Sequence edits to a nanobody against a nucleotidyl transferase domain protein

The target is a polymerase nucleotidyl transferase domain-containing protein, known from a marine sediment metagenome.

Target sequence: MQKISLDLLQEKLNSPTHFKAIEKFLKKLQKNERILVVILFGSLAKGEFLPYSDIDILVIYKNRVGFLENNLELRRLDNSGLIEPFGYGYEQIKTMLKEINPFIWGIFEEGLLLYIKNNKKIRQLETLRDNVKNQFKVEKISLGWQWQESSKL

Starting nanobody, with residues counted straight along the chain rather than by an antibody scheme: DVQLVESGGGLVQPGGSLRLSCAASGRIPSNYSTGWFRQAPGKEREFVVAISGDWVIKDAVSLEGRFTISRDNAKNTVYLQINSLRPEDTAVYYCASGILRPVNGKIPASSFEYWGQGTLVTVSS

Structure prediction before any mutation:
Amino acid sequence: MQKISLDLLQEKLNSPTHFKAIEKFLKKLQKNERILVVILFGSLAKGEFLPYSDIDILVIYKNRVGFLENNLELRRLDNSGLIEPFGYGYEQIKTMLKEINPFIWGIFEEGLLLYIKNNKKIRQLETLRDNVKNQFKVEKISLGWQWQESSKL
Amino acid sequence: DVQLVESGGGLVQPGGSLRLSCAASGRIPSNYSTGWFRQAPGKEREFVVAISGDWVIKDAVSLEGRFTISRDNAKNTVYLQINSLRPEDTAVYYCASGILRPVNGKIPASSFEYWGQGTLVTVSS
């Protein structure tokens, strides 16, 4: 998964509003000792940015997090209303990776690392996904419906 | 409430090809994989291939590219293309949907919640 600096992100977004929202949100997250990794995903991470696009952010916590209140706590950190946060604990992410959960697999394929408190933990998650990918020859379908190309998978 | 209906089974000669279809009714949970198992006479049901979102999952030790899965989202249908058919491919082929929970490098049938009734493929010389 690619790391991205705030300077490079500012250049790629070309949107002071979205960049400022991300910068402020990230500064508040960095104060929380329970947070291990912060990942930008969705249209912004793929370079498919539009002026009204939401900012999709995955927050990985040291410990298991549950229920809707964690998402509400994350939303309270955002004054812009642009950020769509998703919070999971490290062990929850491991389970989703082992189950080939398409939401988390998509994030690990195309997400951008905004903040890394623990490089060892994120490398372990990436290694776990790689091991599952190799054991079961997991391959991404590049497009929606293309009958002729799906036969190459 | 999800229902899976397979079609496309039949009698084929060795070296032939066959396309199986699995039409789903109802909403399959977004974290579910949908794919194919098969059961030959006197054997346990074995995993063939599945799709989870945009991800195709194959058993690393199985089938060597003769089996190809595809999906038509507009028809809510998953397909299994079987090429270079062999007598040992004779089995009842089941469409299934569920959460992938690998055990000892294999994907057990018990992790899948929804099942079709099966379609028979017979490969005879």

Nothing here was measured: the structures are computed models, and each "better" or "worse" comes from scoring the interface in those models.

The first variant carried two edits to the starting nanobody, Val56Trp in CDR2 and Leu100His in CDR3. It came out far behind in the prediction, so the starting design remained the current lead. Val56 had hydrogen-bonded through its backbone to the backbone of the target's Glu139, with its side chain against the target's Ile141. Leu100 had rested on the target's Ile100. The model could no longer place the variant with confidence, so there are no new contacts to read. Tryptophan is much bulkier than valine, and histidine is more polar than leucine; either change may have hurt, and the pair cannot be separated.

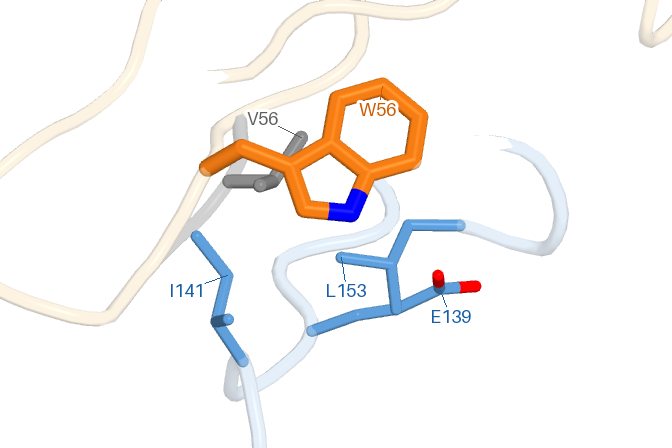
Val56Trp, with the old side chain in gray, the new one in orange and the target's Glu139, Ile141 and Leu153 in blue, laid onto the earlier design's pose. Throughout, dashed lines are the polar contacts of just the one model drawn; some don't hold up in repeat predictions, and the text doesn't count them.

The second variant combined Gly53Arg in CDR2 with Leu100Gln in CDR3. The modelled interface deteriorated badly, and the current lead stayed in place. Gly53 had only grazed the target's Pro102, while Leu100 again supplied its contact with the target's Ile100. Once more the prediction settled on no trustworthy arrangement. A plausible reason is that a long, charged side chain replaced a residue with none, but glutamine also put a polar group where leucine had met a nonpolar neighbor, so the blame stays shared.

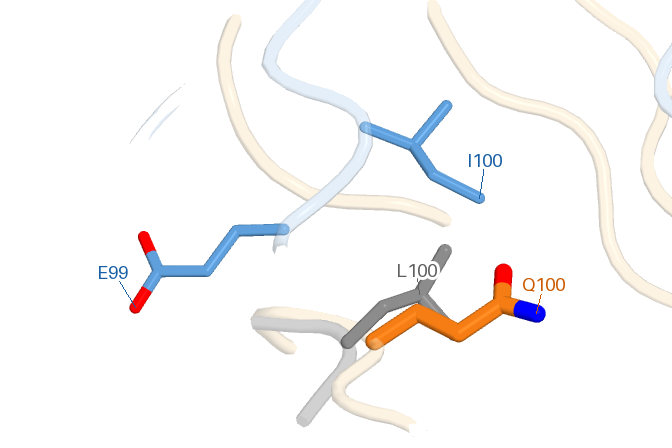
Leu100Gln beside the target's Glu99 and Ile100, laid onto the earlier design's pose.

Next came a single edit in CDR3, Pro102Ser. By the score this variant was far inferior to the current lead, and it was not kept. The binder's Pro102 had sat against the target's Phe136. Ser102 still touched Phe136, and it added contacts with the target's Glu99 and Ile100 plus a backbone-to-backbone hydrogen bond with Glu99. But the whole pose shifted. The binder's Trp55 lost the target's Pro102 and Trp105, and Ser52 lost its hydrogen bond to the backbone of Ile100. New contacts appeared elsewhere, including a salt bridge from the binder's Asp54 to the target's Lys46, without rescuing the result. Serine is smaller and more polar than proline, which may make it a poorer partner for an aromatic ring.

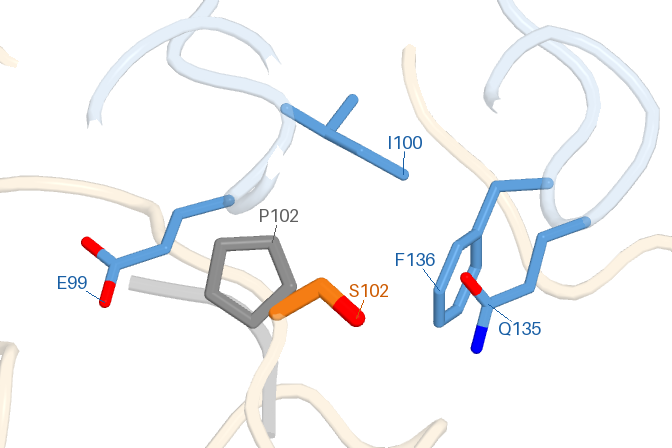
Pro102Ser near the target's Glu99, Ile100, Gln135 and Phe136, with the old binder laid onto the new pose.

Another single edit, Trp55Tyr, fell in CDR2. The prediction put it level with the current lead, so it was not carried forward. Trp55 had the widest reach of any binder residue, lying against the target's Pro102, Trp105, Glu109, Val138, Glu139 and Lys140. Tyr55 kept all of these except Glu139 and added Gly106. Its side chain also hydrogen-bonded to Glu109 and to the backbone of Trp105 and Gly106. Tyrosine is smaller but still aromatic, and its hydroxyl may have made up for the lost surface.

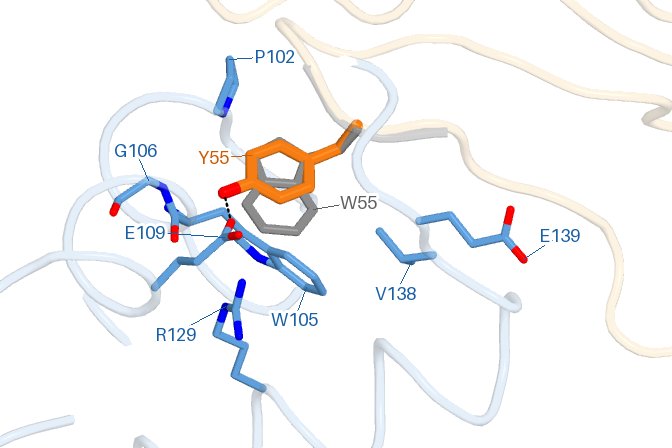
Trp55Tyr among the target's Pro102, Trp105, Gly106, Glu109, Arg129, Val138 and Glu139.

The same position changed again in a variant pairing Trp55Leu with Ile99Arg, the latter in CDR3. It came out behind in the prediction, plainly though not disastrously, and the current lead held. Leu55 kept the target's Pro102, Trp105, Val138 and Lys140 but lost Glu109 and Glu139. Arg99 exchanged isoleucine's packing against the target's Glu99 for a salt bridge with it. Nearby, the backbone hydrogen bond of the binder's Lys58 moved from the target's Phe136 to Lys137. The smaller, non-aromatic side chain at 55 is a reasonable suspect, but Ile99Arg could have contributed too.

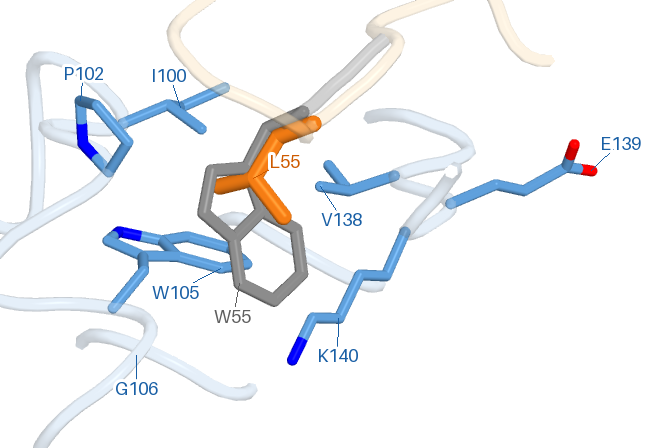
Trp55Leu near the target's Ile100, Pro102, Trp105, Gly106, Val138, Glu139 and Lys140.

A further variant made one edit in CDR3, Leu100Val. This one came out ahead in the prediction and became the current lead, so everything below carries Val100 unless stated otherwise. Leu100 had packed against the target's Ile100; Val100 made only light contact with Lys98, Glu99 and Ile100. The binder's Ile57 also lost its contact with the target's Phe136. On paper that is less contact, not more, so the contact list does not explain the gain.

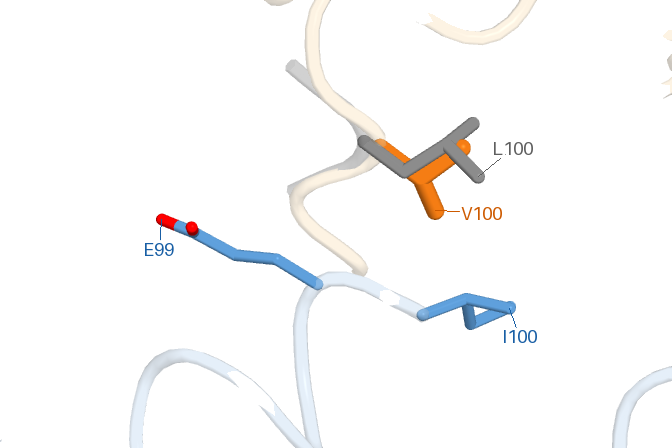
Leu100Val beside the target's Glu99 and Ile100.

On that background, two CDR2 edits were made together: Ser52Ala and Trp55Phe. The modelled interface neither improved nor deteriorated noticeably, and the current lead was unchanged. Ser52 had used its side chain to hydrogen-bond to the backbone of the target's Ile100; Ala52 gave that up and rested on the target's Pro102 instead. Phe55 kept Trp105, Val138 and Lys140 and gained Gly106, while losing Pro102, Glu109 and Glu139. Phenylalanine preserves an aromatic ring at 55, which may be why the smaller footprint cost so little.

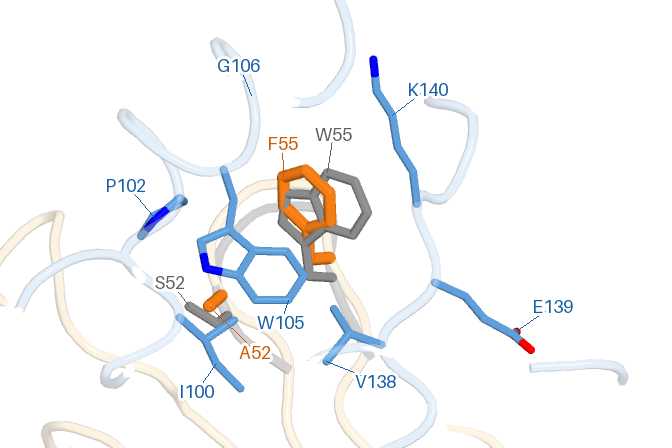
Ser52Ala and Trp55Phe with the target's Ile100, Pro102, Trp105, Gly106, Val138, Glu139 and Lys140.

Asp54Asn and Ile57Phe, both in CDR2, made up the following variant. By the score it was far inferior, and it was dropped. In the current lead, Asp54 hydrogen-bonded backbone to backbone with the target's Ile141, and Ile57 packed against the target's Ile100 and Val138. The variant had no pose reliable enough to interpret. Asparagine removes a negative charge and phenylalanine is larger than isoleucine; either could matter, and nothing here tells them apart.

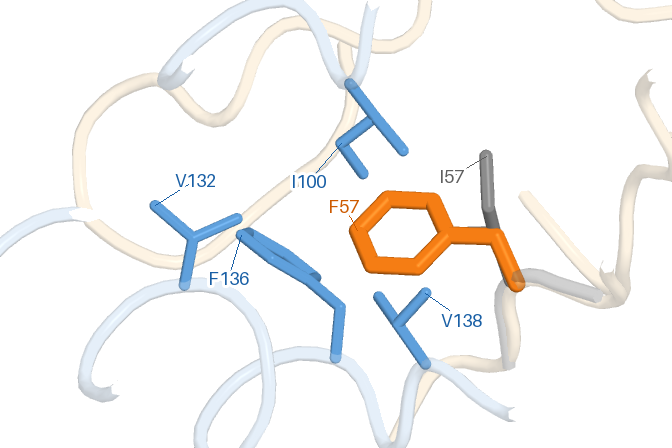
Ile57Phe near the target's Ile100, Val132, Phe136 and Val138, laid onto the earlier design's pose.

Then Val56Ile was tried alone. The prediction could not separate it from the current lead, which therefore stood. Ile56 kept both of valine's contacts, the backbone hydrogen bond with the target's Glu139 and the packing on Ile141. The two side chains are alike in shape and greasiness, differing by one carbon, which fits the flat result.

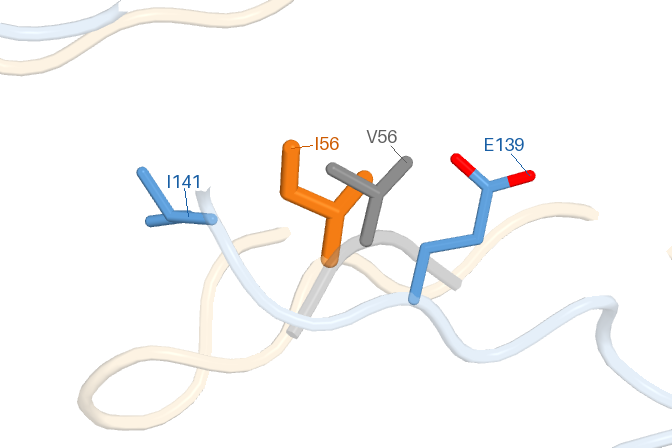
Val56Ile beside the target's Glu139 and Ile141.

Val56Ile returned in another variant, this time alongside Lys58Arg, also in CDR2. The pair was superior by the score and became the current lead, so both edits were carried forward. Ile56 made the same contacts as before. Arg58 likewise kept what Lys58 had: a backbone hydrogen bond with the target's Phe136 and a salt bridge with Glu139. The one listed gain was the binder's Ile57 packing on Phe136. Since Val56Ile alone had made no difference, the improvement points to Arg58, or to the two acting together. Both residues are positively charged, so charge alone does not account for it.

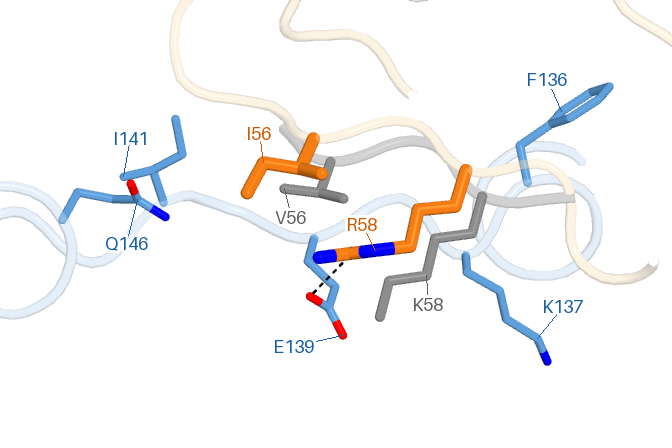
Val56Ile and Lys58Arg with the target's Phe136, Lys137, Glu139, Ile141 and Gln146.

Ile56Leu in CDR2 and Pro102Arg in CDR3 were then combined. The modelled interface deteriorated sharply, and the current lead was retained. Leu56 held on to the backbone hydrogen bond with the target's Glu139 but lost the packing on Ile141. Arg102 still lay against Phe136, and it picked up packing and a hydrogen bond with the target's Gln135. The binder's Ile57 lost Phe136. Arginine is large and charged where proline was compact and nonpolar, which may have been costly, though Leu56 may share the fault.

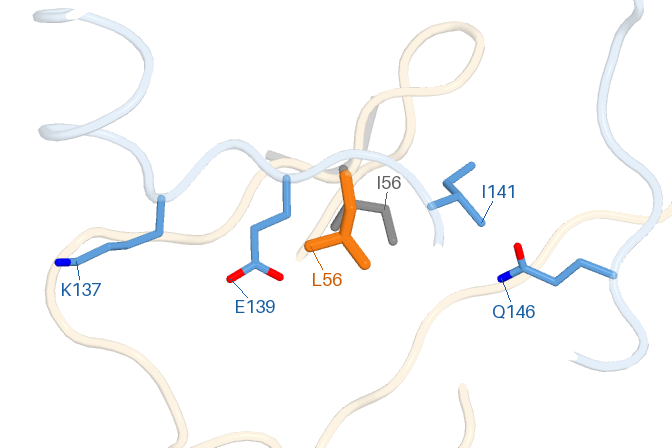
Ile56Leu near the target's Lys137, Glu139, Ile141 and Gln146.

Ser52Ala was next tested by itself. It scored about even with the current lead and was not adopted. As in the earlier pair, alanine traded the hydrogen bond to the backbone of the target's Ile100 for packing on Pro102, and Ile57 lost its contact with Phe136. The small nonpolar contact may roughly balance the lost hydrogen bond.

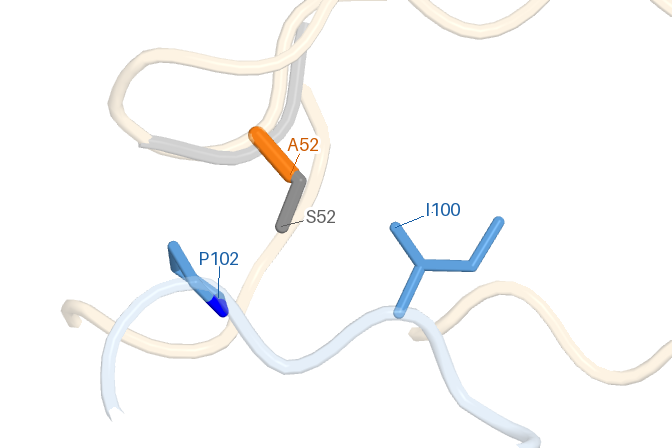
Ser52Ala beside the target's Ile100 and Pro102.

In CDR3, Asn104Gly was another single edit. It made no real difference by the score, and the current lead stayed. Neither asparagine nor glycine had any steady contact with the target, which fits the result. The only listed change was elsewhere, with the binder's Ile57 gaining contact with the target's Val138.

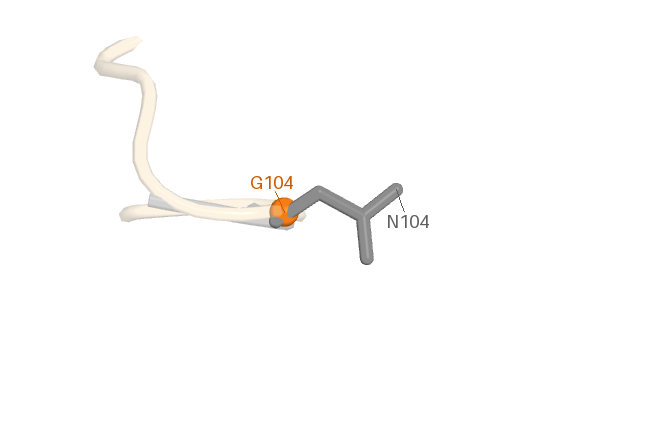
Asn104Gly, with the old binder laid onto the new pose and no target residue close enough to be drawn.

One variant altered two positively charged residues: Arg58Asn in CDR2 and Arg101Lys in CDR3. It finished level with the current lead in the prediction and was not carried forward. Asn58 kept the backbone hydrogen bond with the target's Phe136 but swapped the salt bridge with Glu139 for a side-chain hydrogen bond to the backbone of Lys137. Lys101 only brushed the target's Glu99, where Arg101 had formed a salt bridge. Ile57 gained Val138. Two salt bridges disappeared without a visible penalty; asparagine's new hydrogen bond may have offset part of the loss.

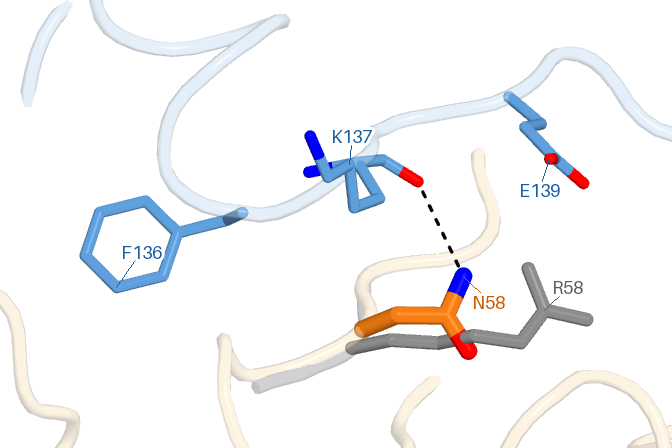
Arg58Asn near the target's Phe136, Lys137 and Glu139.

Asn31Ser in CDR1 was paired with Gly53Thr in CDR2. This variant fell far behind in the prediction, leaving the current lead untouched. Both original residues had made only slight contact: Asn31 with the target's Asn101 and Pro102, Gly53 with Pro102 and Ile141. No dependable pose emerged. The contacts alone would not have foretold so large a drop. Threonine's added bulk at 53 is one possible cause, but the serine edit cannot be cleared.

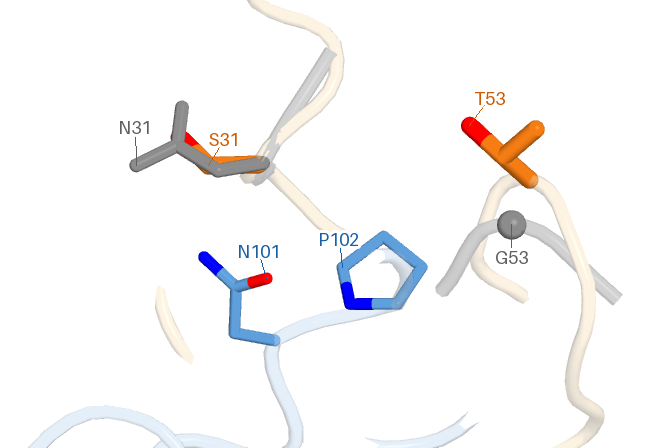
Asn31Ser and Gly53Thr near the target's Asn101 and Pro102, laid onto the earlier design's pose.

Ser52Lys and Ile56Leu, both in CDR2, formed one more variant. It was far inferior by the score and was rejected. Ser52 had hydrogen-bonded to the backbone of the target's Ile100, and Ile56 had packed on Ile141 while its backbone paired with Glu139. The model gave no confident placement to compare. Alanine had been tolerated at 52, so lysine's length and charge are a fair suspicion, but leucine at 56 was present as well.

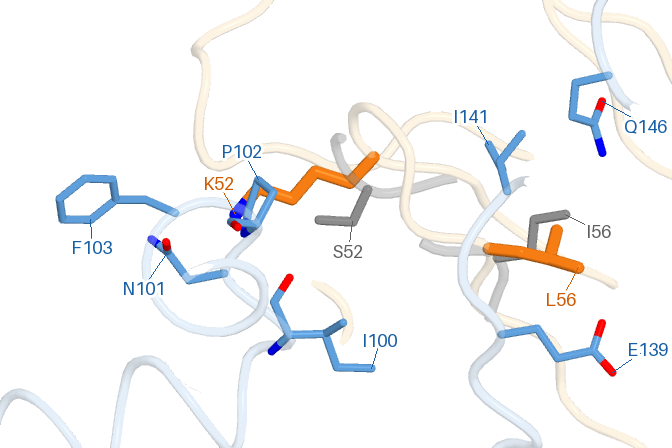
Ser52Lys and Ile56Leu near the target's Ile100, Asn101, Pro102, Phe103, Glu139, Ile141 and Gln146, laid onto the earlier design's pose.

That was the end of the series. The best design overall was the variant with Val56Ile and Lys58Arg added to Leu100Val. It ranked better than the starting nanobody, and its predicted interface is moderately confident.

Final sequence: DVQLVESGGGLVQPGGSLRLSCAASGRIPSNYSTGWFRQAPGKEREFVVAISGDWIIRDAVSLEGRFTISRDNAKNTVYLQINSLRPEDTAVYYCASGIVRPVNGKIPASSFEYWGQGTLVTVSS

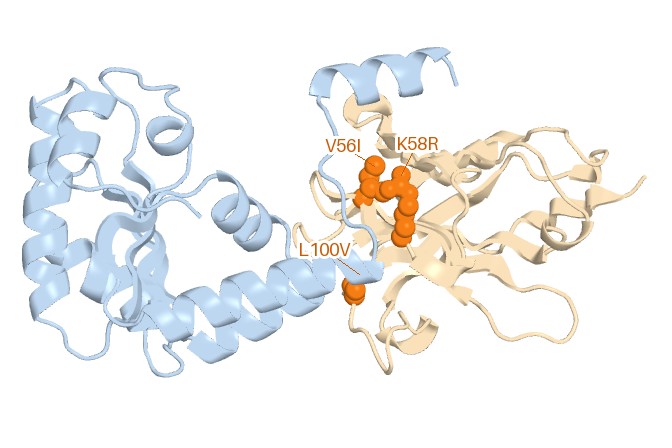
The whole final complex, with the target in pale blue, the binder in pale orange and the side chains that differ from the start as orange spheres.

What does this target want from a binder? The predictions favor a CDR2 strand whose backbone pairs with the target's Phe136, Glu139 and Ile141, backed by CDR3 contacts at Glu99 and Phe136. At 55, they favor a broad aromatic side chain over the target's Trp105, Val138 and Lys140: tryptophan and tyrosine scored alike, phenylalanine held level alongside Ser52Ala, and leucine appeared only in a weaker pair. At 56, a branched nonpolar residue, valine or isoleucine, suits the contact with Ile141; tryptophan and leucine occurred only in failing pairs, so they are doubtful rather than excluded.

At 58, arginine looks better than lysine when isoleucine is at 56, yet asparagine beside Lys101 did no worse, so the salt bridge with Glu139 does not look essential. At 102, keep proline against Phe136: serine alone was heavily penalized, and arginine failed in a pair. At 100, valine beat leucine for reasons the contacts do not show, while polar histidine and glutamine were seen only in failing pairs.

Position 52 accepts serine or alanine, with lysine suspect, and 104 looks free to vary, at least to glycine. Be cautious about replacing Gly53, since arginine and threonine there both belonged to pairs that collapsed, and about changing Asn31, Asp54 or Ile57, whose only edits also came in failing pairs. The broader lesson is to keep the nonpolar and aromatic contacts well fitted, and to test edits singly before trusting an explanation.